Side-chain requirements of a nanobody against a core-binding domain

A protein surface that mixes charged, polar and aliphatic groups poses a double problem: a binder must cover the nonpolar atoms while replacing the hydrogen bonds that the polar ones lose when water is displaced. The site considered here, formed by helices and loops of the core-binding (CB) domain-containing protein from Actinocatenispora sera, is such a surface. All structures and outcomes described are computed predictions, and none has been checked by experiment.

The target sequence is: MFRDYAEQWMRGQTFDESTRESVEYRVRKHLYPMLGDRPLSKINPGLIRDWDRSLYDVLSASTRSVVFAHLRAILGAAVDDEKIVKNPCTARSVRQPRH

The starting nanobody (VHH), of 119 residues, is: QVQLVESGGGLVQAGGSLRLSCTASGRTSSIYAMAWFRQAPGKEREFLATVMWSRGSTYYMDSVKGRFTISRDKGKNTVYLQMDSLKPEDTAVYYCTAADDYDDGYAYWGQGTQVTVSS

Here is the predicted structure of the unmutated complex.
């Protein structure tokens, strides 16, 4: 499940305490409601577009950009760990928020 | 605190329609968006639609666009989800949610209302 991998990923990072608290908050608050209980292999570009749309205009542009960066980093690590073949956040149809 | 109460769920035959309602109470003055999500048995929560409270702008999950319509009545602090051409795969618990902080997003969730679509 994405939640289990994401928690493991956060524990393995060398964050300072304030950074760790902020990353953990954003990941748990904004990724887990739609993604937390999905198998990593089921997080496809379509789901990421739906997830992104759920937060459009709901989060500030800067917060949405940071949250997307966390998702991309976690799934990038999943590729490095051979849990998935490719990072769905890099799909052409998935546009990374800017600001 | 904000309280959200959904209603309007039930059993309906395929091809039928239902209208869900969700009423917000409590400290509602800061709410700027309300939305509907659903969760089917054995599946994850899915986004369906958002309405921006002041402007009335709407955003939809692609797969429900054209069948589902979100709307709001500002005077009643109520958001609606009109669901037409219902299919058995629309069977789920439907959740209302509200946002009052651009860093926290959806902070308040209702208890959910069951929608069952029989074939």
């Amino acid at each position: 499940m994405f939640r289990d991998y994401a928690e493991q990923w956060m524990r393995g990072q060398t964050f300072d305490e304030s950074t760790r608290e902020s990353v953990e908050y954003r990941v748990r608050k904004h990724l887990y409601p739609m993604l937390g209980d999905r198998p990593l292999s089921k997080i496809n570009p379509g789901l990421i577009r739906d997830w992104d749309r759920s937060l459009y205009d709901v989060l500030s542009a800067s917060t949405r950009s940071v949250v997307f960066a966390h998702l991309r980093a976690i799934l990038g690590a999943a590729v490095d760990d051979e849990k998935i073949v490719k990072n769905p956040c890099t799909a052409r149809s998935v546009r990374q928020p800017r600001h | 605190q904000v309280q959200l109460v959904e209603s309007g769920g039930g059993l309906v035959q395929a091809g039928g329609s239902l209208r869900l309602s969700c009423t917000a109470s409590g400290r509602t003055s800061s709410i700027y968006a309300m939305a509907w999500f659903r969760q089917a048995p054995g599946k994850e929560r899915e986004f369906l639609a958002t309405v921006m409270w002041s402007r009335g702008s709407t955003y939809y999950m692609d797969s429900v666009k054209g069948r589902f319509t979100i709307s709001r009545d500002k005077g009643k602090n109520t958001v609606y989800l009109q669901m037409d051409s219902l299919k058995p795969e629309d069977t789920a618990v439907y959740y209302c949610t509200a946002a009052d902080d651009y860093d926290d997003g959806y902070a308040y969730w209702g208890q959910g209302t069951q929608v069952t679509v029989s074939s």

Numbering is sequential along each chain and follows no antibody scheme. Each step introduces mutations into the best binder so far, called the template, and is compared with it.

Initially, the binder's framework residues Phe37 and Phe47 rest against target Met34, while CDR1 and CDR2 meet target Val58 and Asp57. CDR3 contacts target residues from Tyr25 and Lys29 across to Ser60 and Thr63.

Step 1 combines Y32E, T50A, Y59L and G105A, and ranks far lower. In the template, Tyr32 covers target Val58 and hydrogen-bonds to its backbone, and Tyr59 bonds to target Asp57, while Thr50 and Gly105 make only glancing contact. The variant loses both rings and has no reliable docked position, although no single mutation can be blamed.

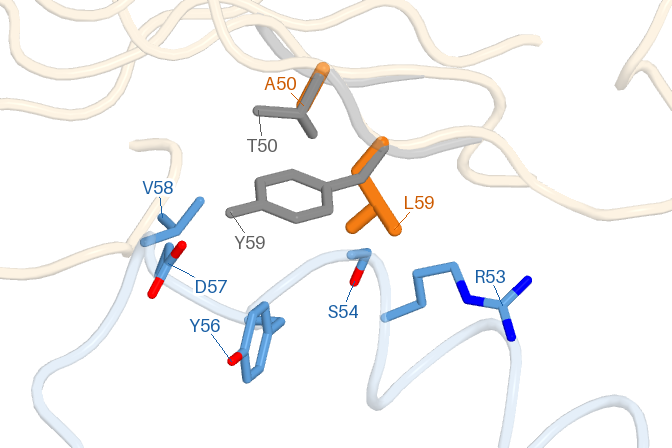
Y59L and T50A overlaid on the template's pose near target Ser54 and Asp57, with old side chains gray, new ones orange and target residues blue. In every panel, a dashed line is a polar contact in that particular model; the text goes by what most predictions agree on, which may be fewer bonds.

In step 2, D103L with G105V is predicted to bind far worse. Leucine cannot reproduce the hydrogen bond from binder Asp103 to target Thr63, and valine adds branching where glycine skirts target His30, Val58 and Leu59. Either could explain why the complex becomes uncertain.

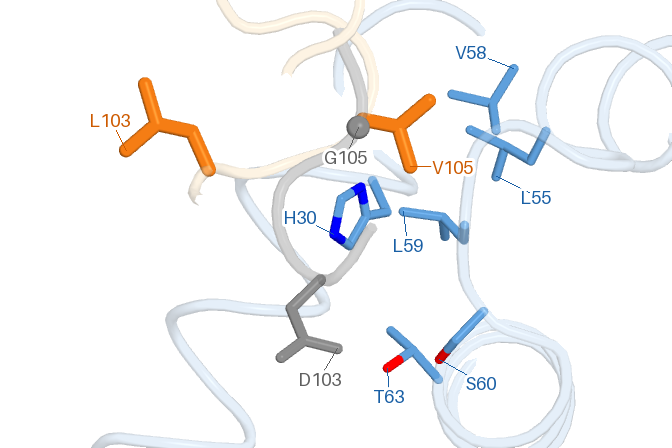
D103L and G105V overlaid on the template's pose near target His30 and Thr63.

Y59F and G105W, in step 3, give a design far inferior by the score. Phenylalanine lacks the hydroxyl that can bond to target Asp57, and an indole may not fit at binder position 105. No dependable arrangement emerges, and the starting design remains the template.

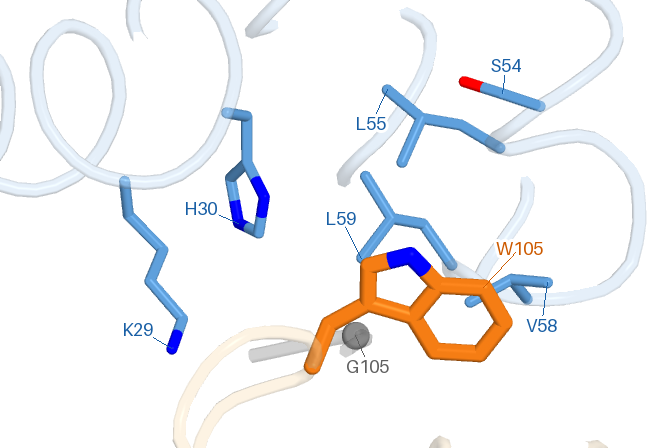
G105W overlaid on the template's pose near target His30, Val58 and Leu59.

Step 4 introduces Y59L, D104E, Y106W and A107T, and is predicted to bind far better. Binder Asp104 bonds to target Tyr25, whereas Glu104, one methylene longer, bonds to target Ser60 and Thr63 and, through its backbone, to Lys29. The hydroxyls and backbone amide of that target segment are natural partners for a carboxylate. Trp106 preserves the tyrosine's bond to the target Ser54 backbone and its contact with Val58, though not its bond to Lys29, which gains a partner in binder Thr107. Binder Leu59 gives up the bond to target Asp57.

Elsewhere, framework Glu44 trades a like-charge approach to target Asp37 for a salt bridge with Arg38, while binder Asp62 loses its bridge to target Arg53. The gain cannot be apportioned, and all four mutations enter the template.

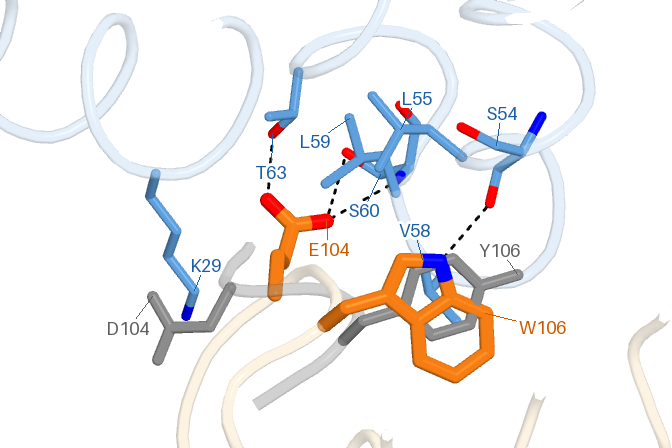
D104E and Y106W with target Ser54, Val58, Ser60 and Thr63.

Step 5, A33N with D103E, ranks far lower. Template Asp103 now engages target Tyr25 and Lys29; glutamate keeps the hydrogen bond and salt bridge but no longer lies against the ring. Binder Asn33 presses on target Val58, while Tyr32 loses its bond to that residue's backbone and binder Met52 leaves target Asp57, suggesting a local disturbance of CDR1 and CDR2.

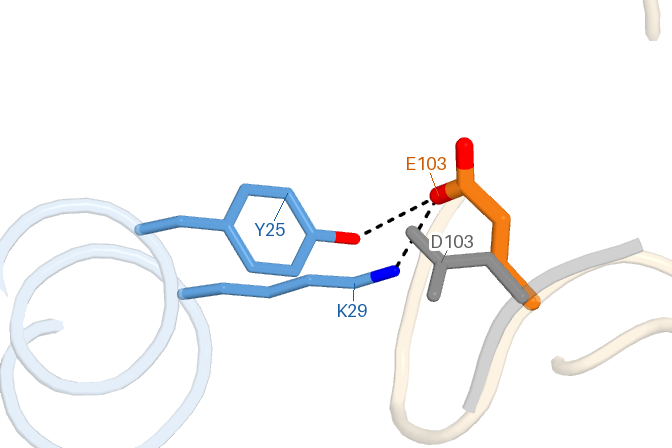
D103E with target Tyr25 and Lys29.

Step 6 applies A33N, L59Y and D103E, and is superior by the score. Binder Asn33 and Glu103 behave as before, but Tyr59 lies against target Arg53, which leucine only grazes, and Tyr32 keeps its bond. Since only L59Y distinguishes this variant from the previous one, it accounts for the reversal, plausibly because a flat ring suits an arginine. All three mutations are carried forward.

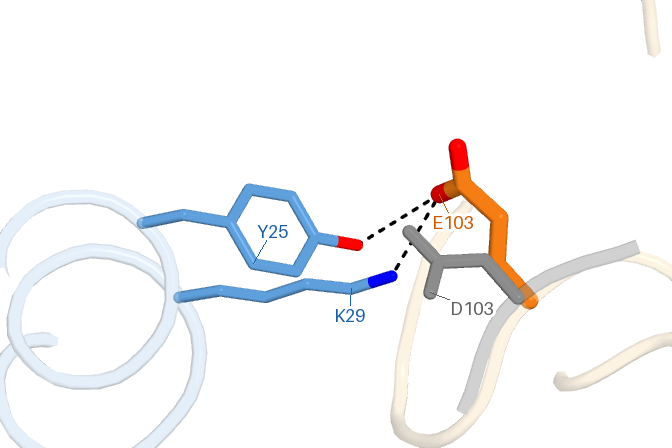
D103E beside target Tyr25 and Lys29.

With Y32F and M52D, step 7 ranks higher. Binder Phe32 still covers target Val58 but forfeits the backbone bond, and binder position 52 has no persistent contact before or after. The contacts do not explain the gain. Both mutations join the template.

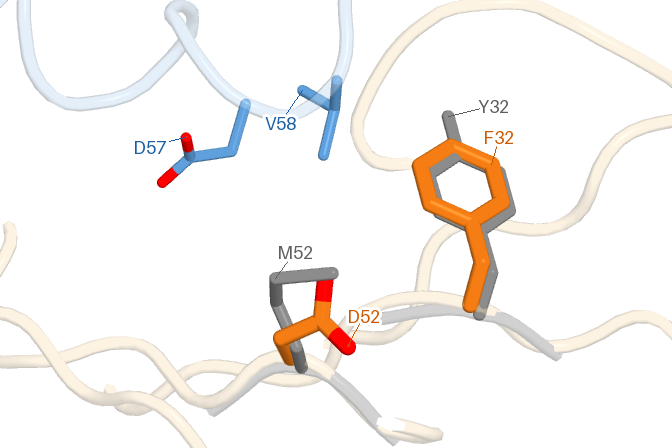
Y32F and M52D with target Asp57 and Val58.

Step 8, comprising F32P, Y59L and G105S, is far inferior by the score. It removes the rings that meet target Val58 and Arg53, and alters binder Gly105, whose backbone now bonds to that of Val58. Proline and serine may also change the loop shapes, but the variant cannot be placed reliably.

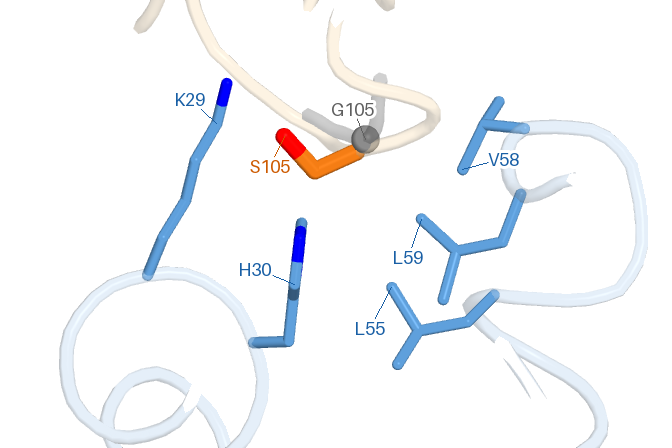
G105S overlaid on the template's pose near target His30 and Val58.

In step 9, N33G with Y59E is predicted to bind far worse. Template Asn33 only brushes target Asp57 and Val58, while Tyr59 rests on target Arg53. Glutamate might be expected to pair with that arginine, yet no settled complex appears. Loss of the ring, repulsion from Asp57 or a looser CDR1 could be responsible.

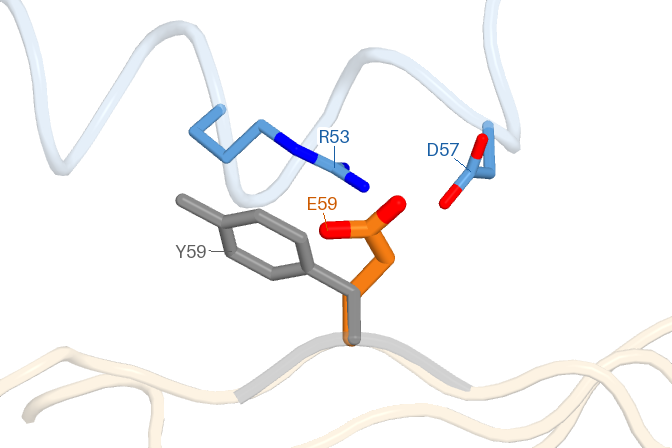
Y59E overlaid on the template's pose near target Arg53 and Asp57.

Step 10 brings together F32I, N33S, A99L and G105R, and ranks far lower. All four template residues border target Val58. Replacing the small Ala99 and Gly105 with long side chains probably overfills this space, though the variant's geometry is too uncertain to confirm it.

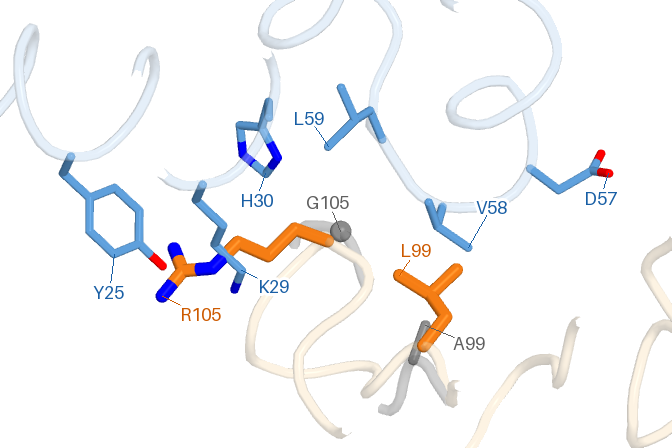
G105R and A99L overlaid on the template's pose near target Lys29 and Val58.

E104D and W106T make step 11 far inferior by the score. The shorter acid may fall short of target Ser60 and Thr63, and threonine is unlikely to span target Ser54 and Val58 as the indole does. The binder no longer adopts a well-defined position.

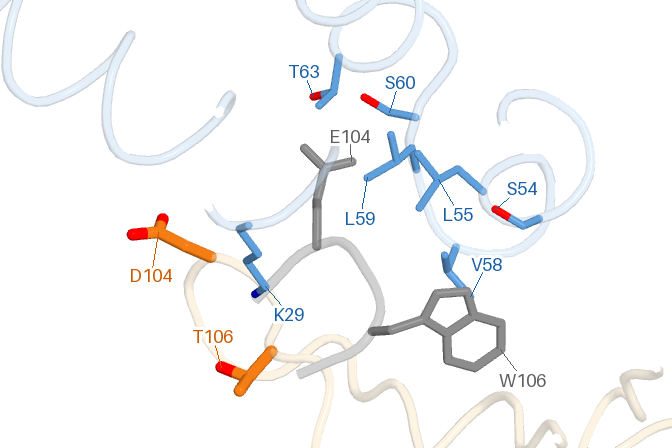
E104D and W106T overlaid on the template's pose near target Ser54, Ser60 and Thr63.

Step 12, with F32Y, N33R, G105S and T107D, is predicted to bind far worse. Aspartate replaces the threonine bonded to target Lys29, and the other mutations enlarge residues around target Val58. No credible complex results. Earlier templates accommodate Tyr32, so the remaining three are likelier causes.

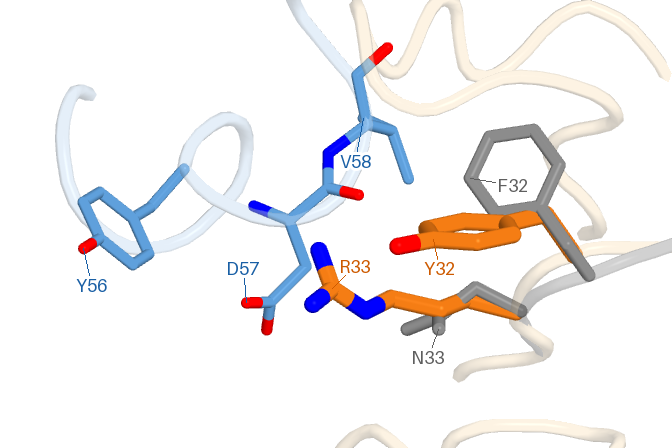
N33R and F32Y overlaid on the template's pose near target Asp57 and Val58.

Step 13 makes E103D, E104D and W106F, and ranks lower. Binder Asp103 loses the bonds to target Tyr25 and Lys29, and Asp104 those to target Ser60 and Thr63. Phe106 cannot bond to target Ser54 but still covers Val58. That retained ring may be why the penalty is milder than in step 11, although position 103 also differs.

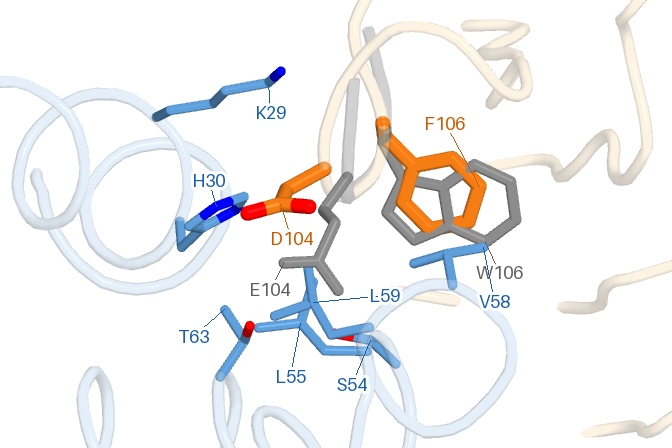
E104D and W106F with target Lys29, Ser54, Val58 and Thr63.

In step 14, F32L, N33D and Y59K prove far inferior by the score. Two aromatic contacts are removed, and like charges are introduced, binder Asp33 near target Asp57 and binder Lys59 near target Arg53. Repulsion is plausible, but there is no trustworthy structure to show it.

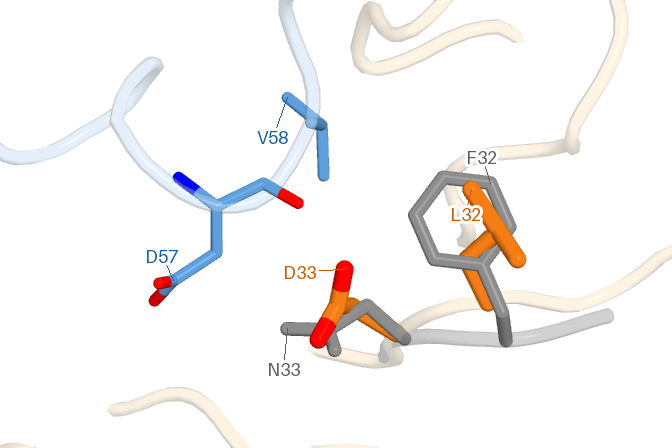
N33D and F32L overlaid on the template's pose near target Asp57 and Val58.

Step 15 combines N33Y, T50R, E103Y and G105L, and ranks far lower. Three larger side chains arrive beside the target's Asp57 and Val58, and the charge that pairs with target Lys29 disappears. The binding mode becomes indeterminate, perhaps for both reasons.

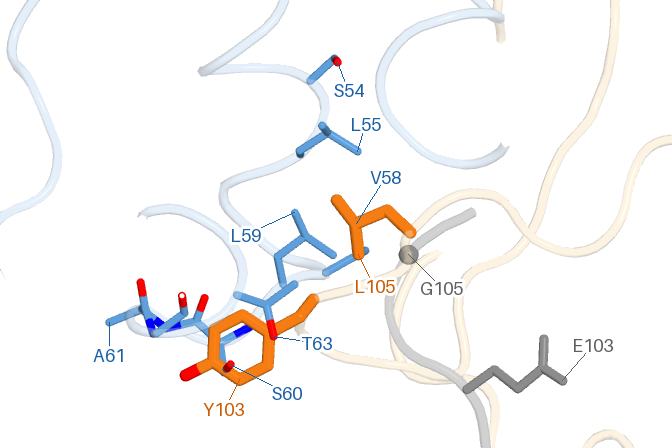
G105L and E103Y overlaid on the template's pose near target Val58, Ser60 and Thr63.

Step 16, E103Y with T107A, is predicted to bind far worse. Tyr103 finds no lasting partner and Ala107 has no hydroxyl, so both side-chain links to target Lys29 vanish. The binder's unchanged Glu104 also loses its bonds to target Lys29 and Ser60, suggesting that these CDR3 contacts support one another.

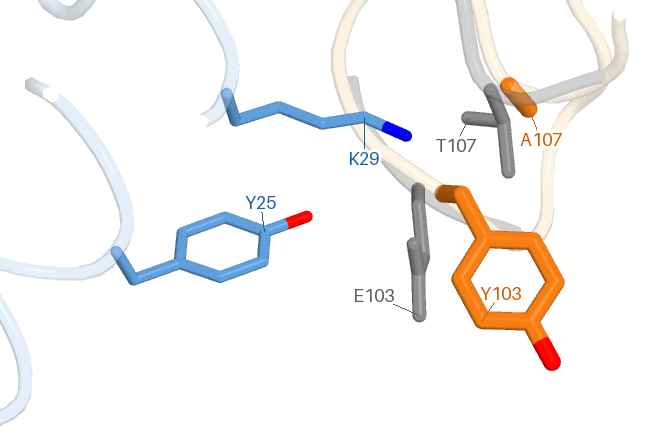
E103Y and T107A with target Tyr25 and Lys29.

Y59D, E103D, E104H and T107D leave step 17 ranking far lower. The binder shifts: Asp103 takes over target Ser60 and Thr63, and Asp107 forms a salt bridge with target Lys29. However, His104 makes only marginal contact, Asp59 scarcely reaches target Arg53, and Gly105 loses its bond to target Val58. The new polar contacts apparently do not compensate.

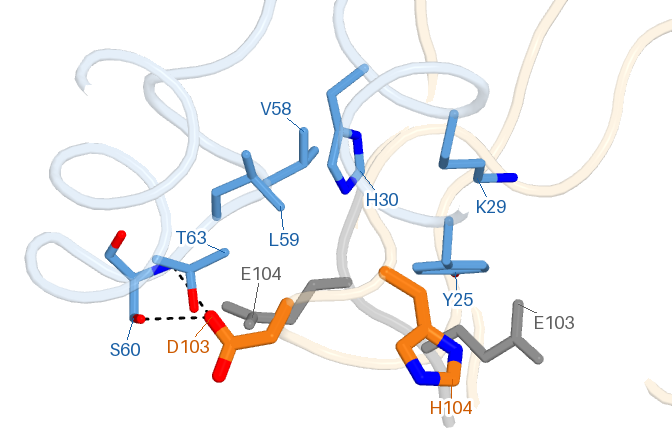
E104H and E103D with target Tyr25, Lys29, Ser60 and Thr63.

The best design overall is that of step 7, which ranks far higher than the start and has a confidently predicted interface. It carries Y32F, A33N, M52D, D103E, D104E, Y106W and A107T.

Its sequence is: QVQLVESGGGLVQAGGSLRLSCTASGRTSSIFNMAWFRQAPGKEREFLATVDWSRGSTYYMDSVKGRFTISRDKGKNTVYLQMDSLKPEDTAVYYCTAADDYEEGWTYWGQGTQVTVSS

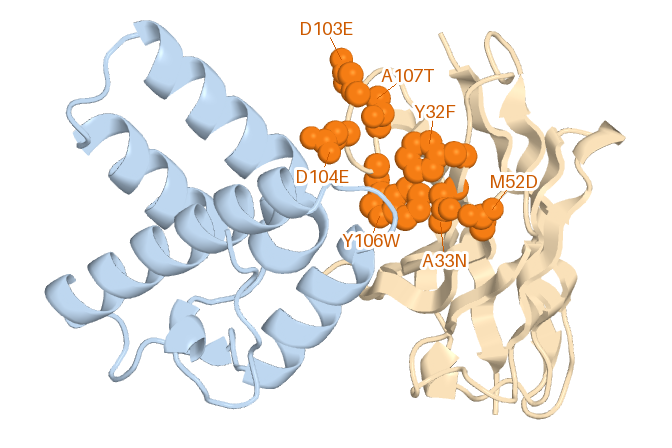
The final complex, with the target pale blue, the binder pale orange and side chains differing from the start as orange spheres.

The predictions favor a CDR3 whose polar groups have sufficient reach: Glu104 for target Ser60 and Thr63, an acid at 103 for target Tyr25 and Lys29, and Thr107 for the same lysine. Around target Val58 they favor aromatic rings at binder positions 32 and 106, the latter also donating a hydrogen bond to the target Ser54 backbone, alongside the small Ala99 and Gly105. Binder Tyr59 against target Arg53 is the one preference isolated by a direct comparison. The framework completes the interface, with Phe37 and Phe47 on target Met34 and Glu44 paired with target Arg38, although these positions are never varied.

The predictions disfavor shortening Glu104, removing the acid at 103, placing a charge at binder position 59 and crowding target Val58. Every variant that replaces Gly105 loses a defined complex. Because these mutations always come with others, such cautions rest on recurring patterns rather than isolated effects.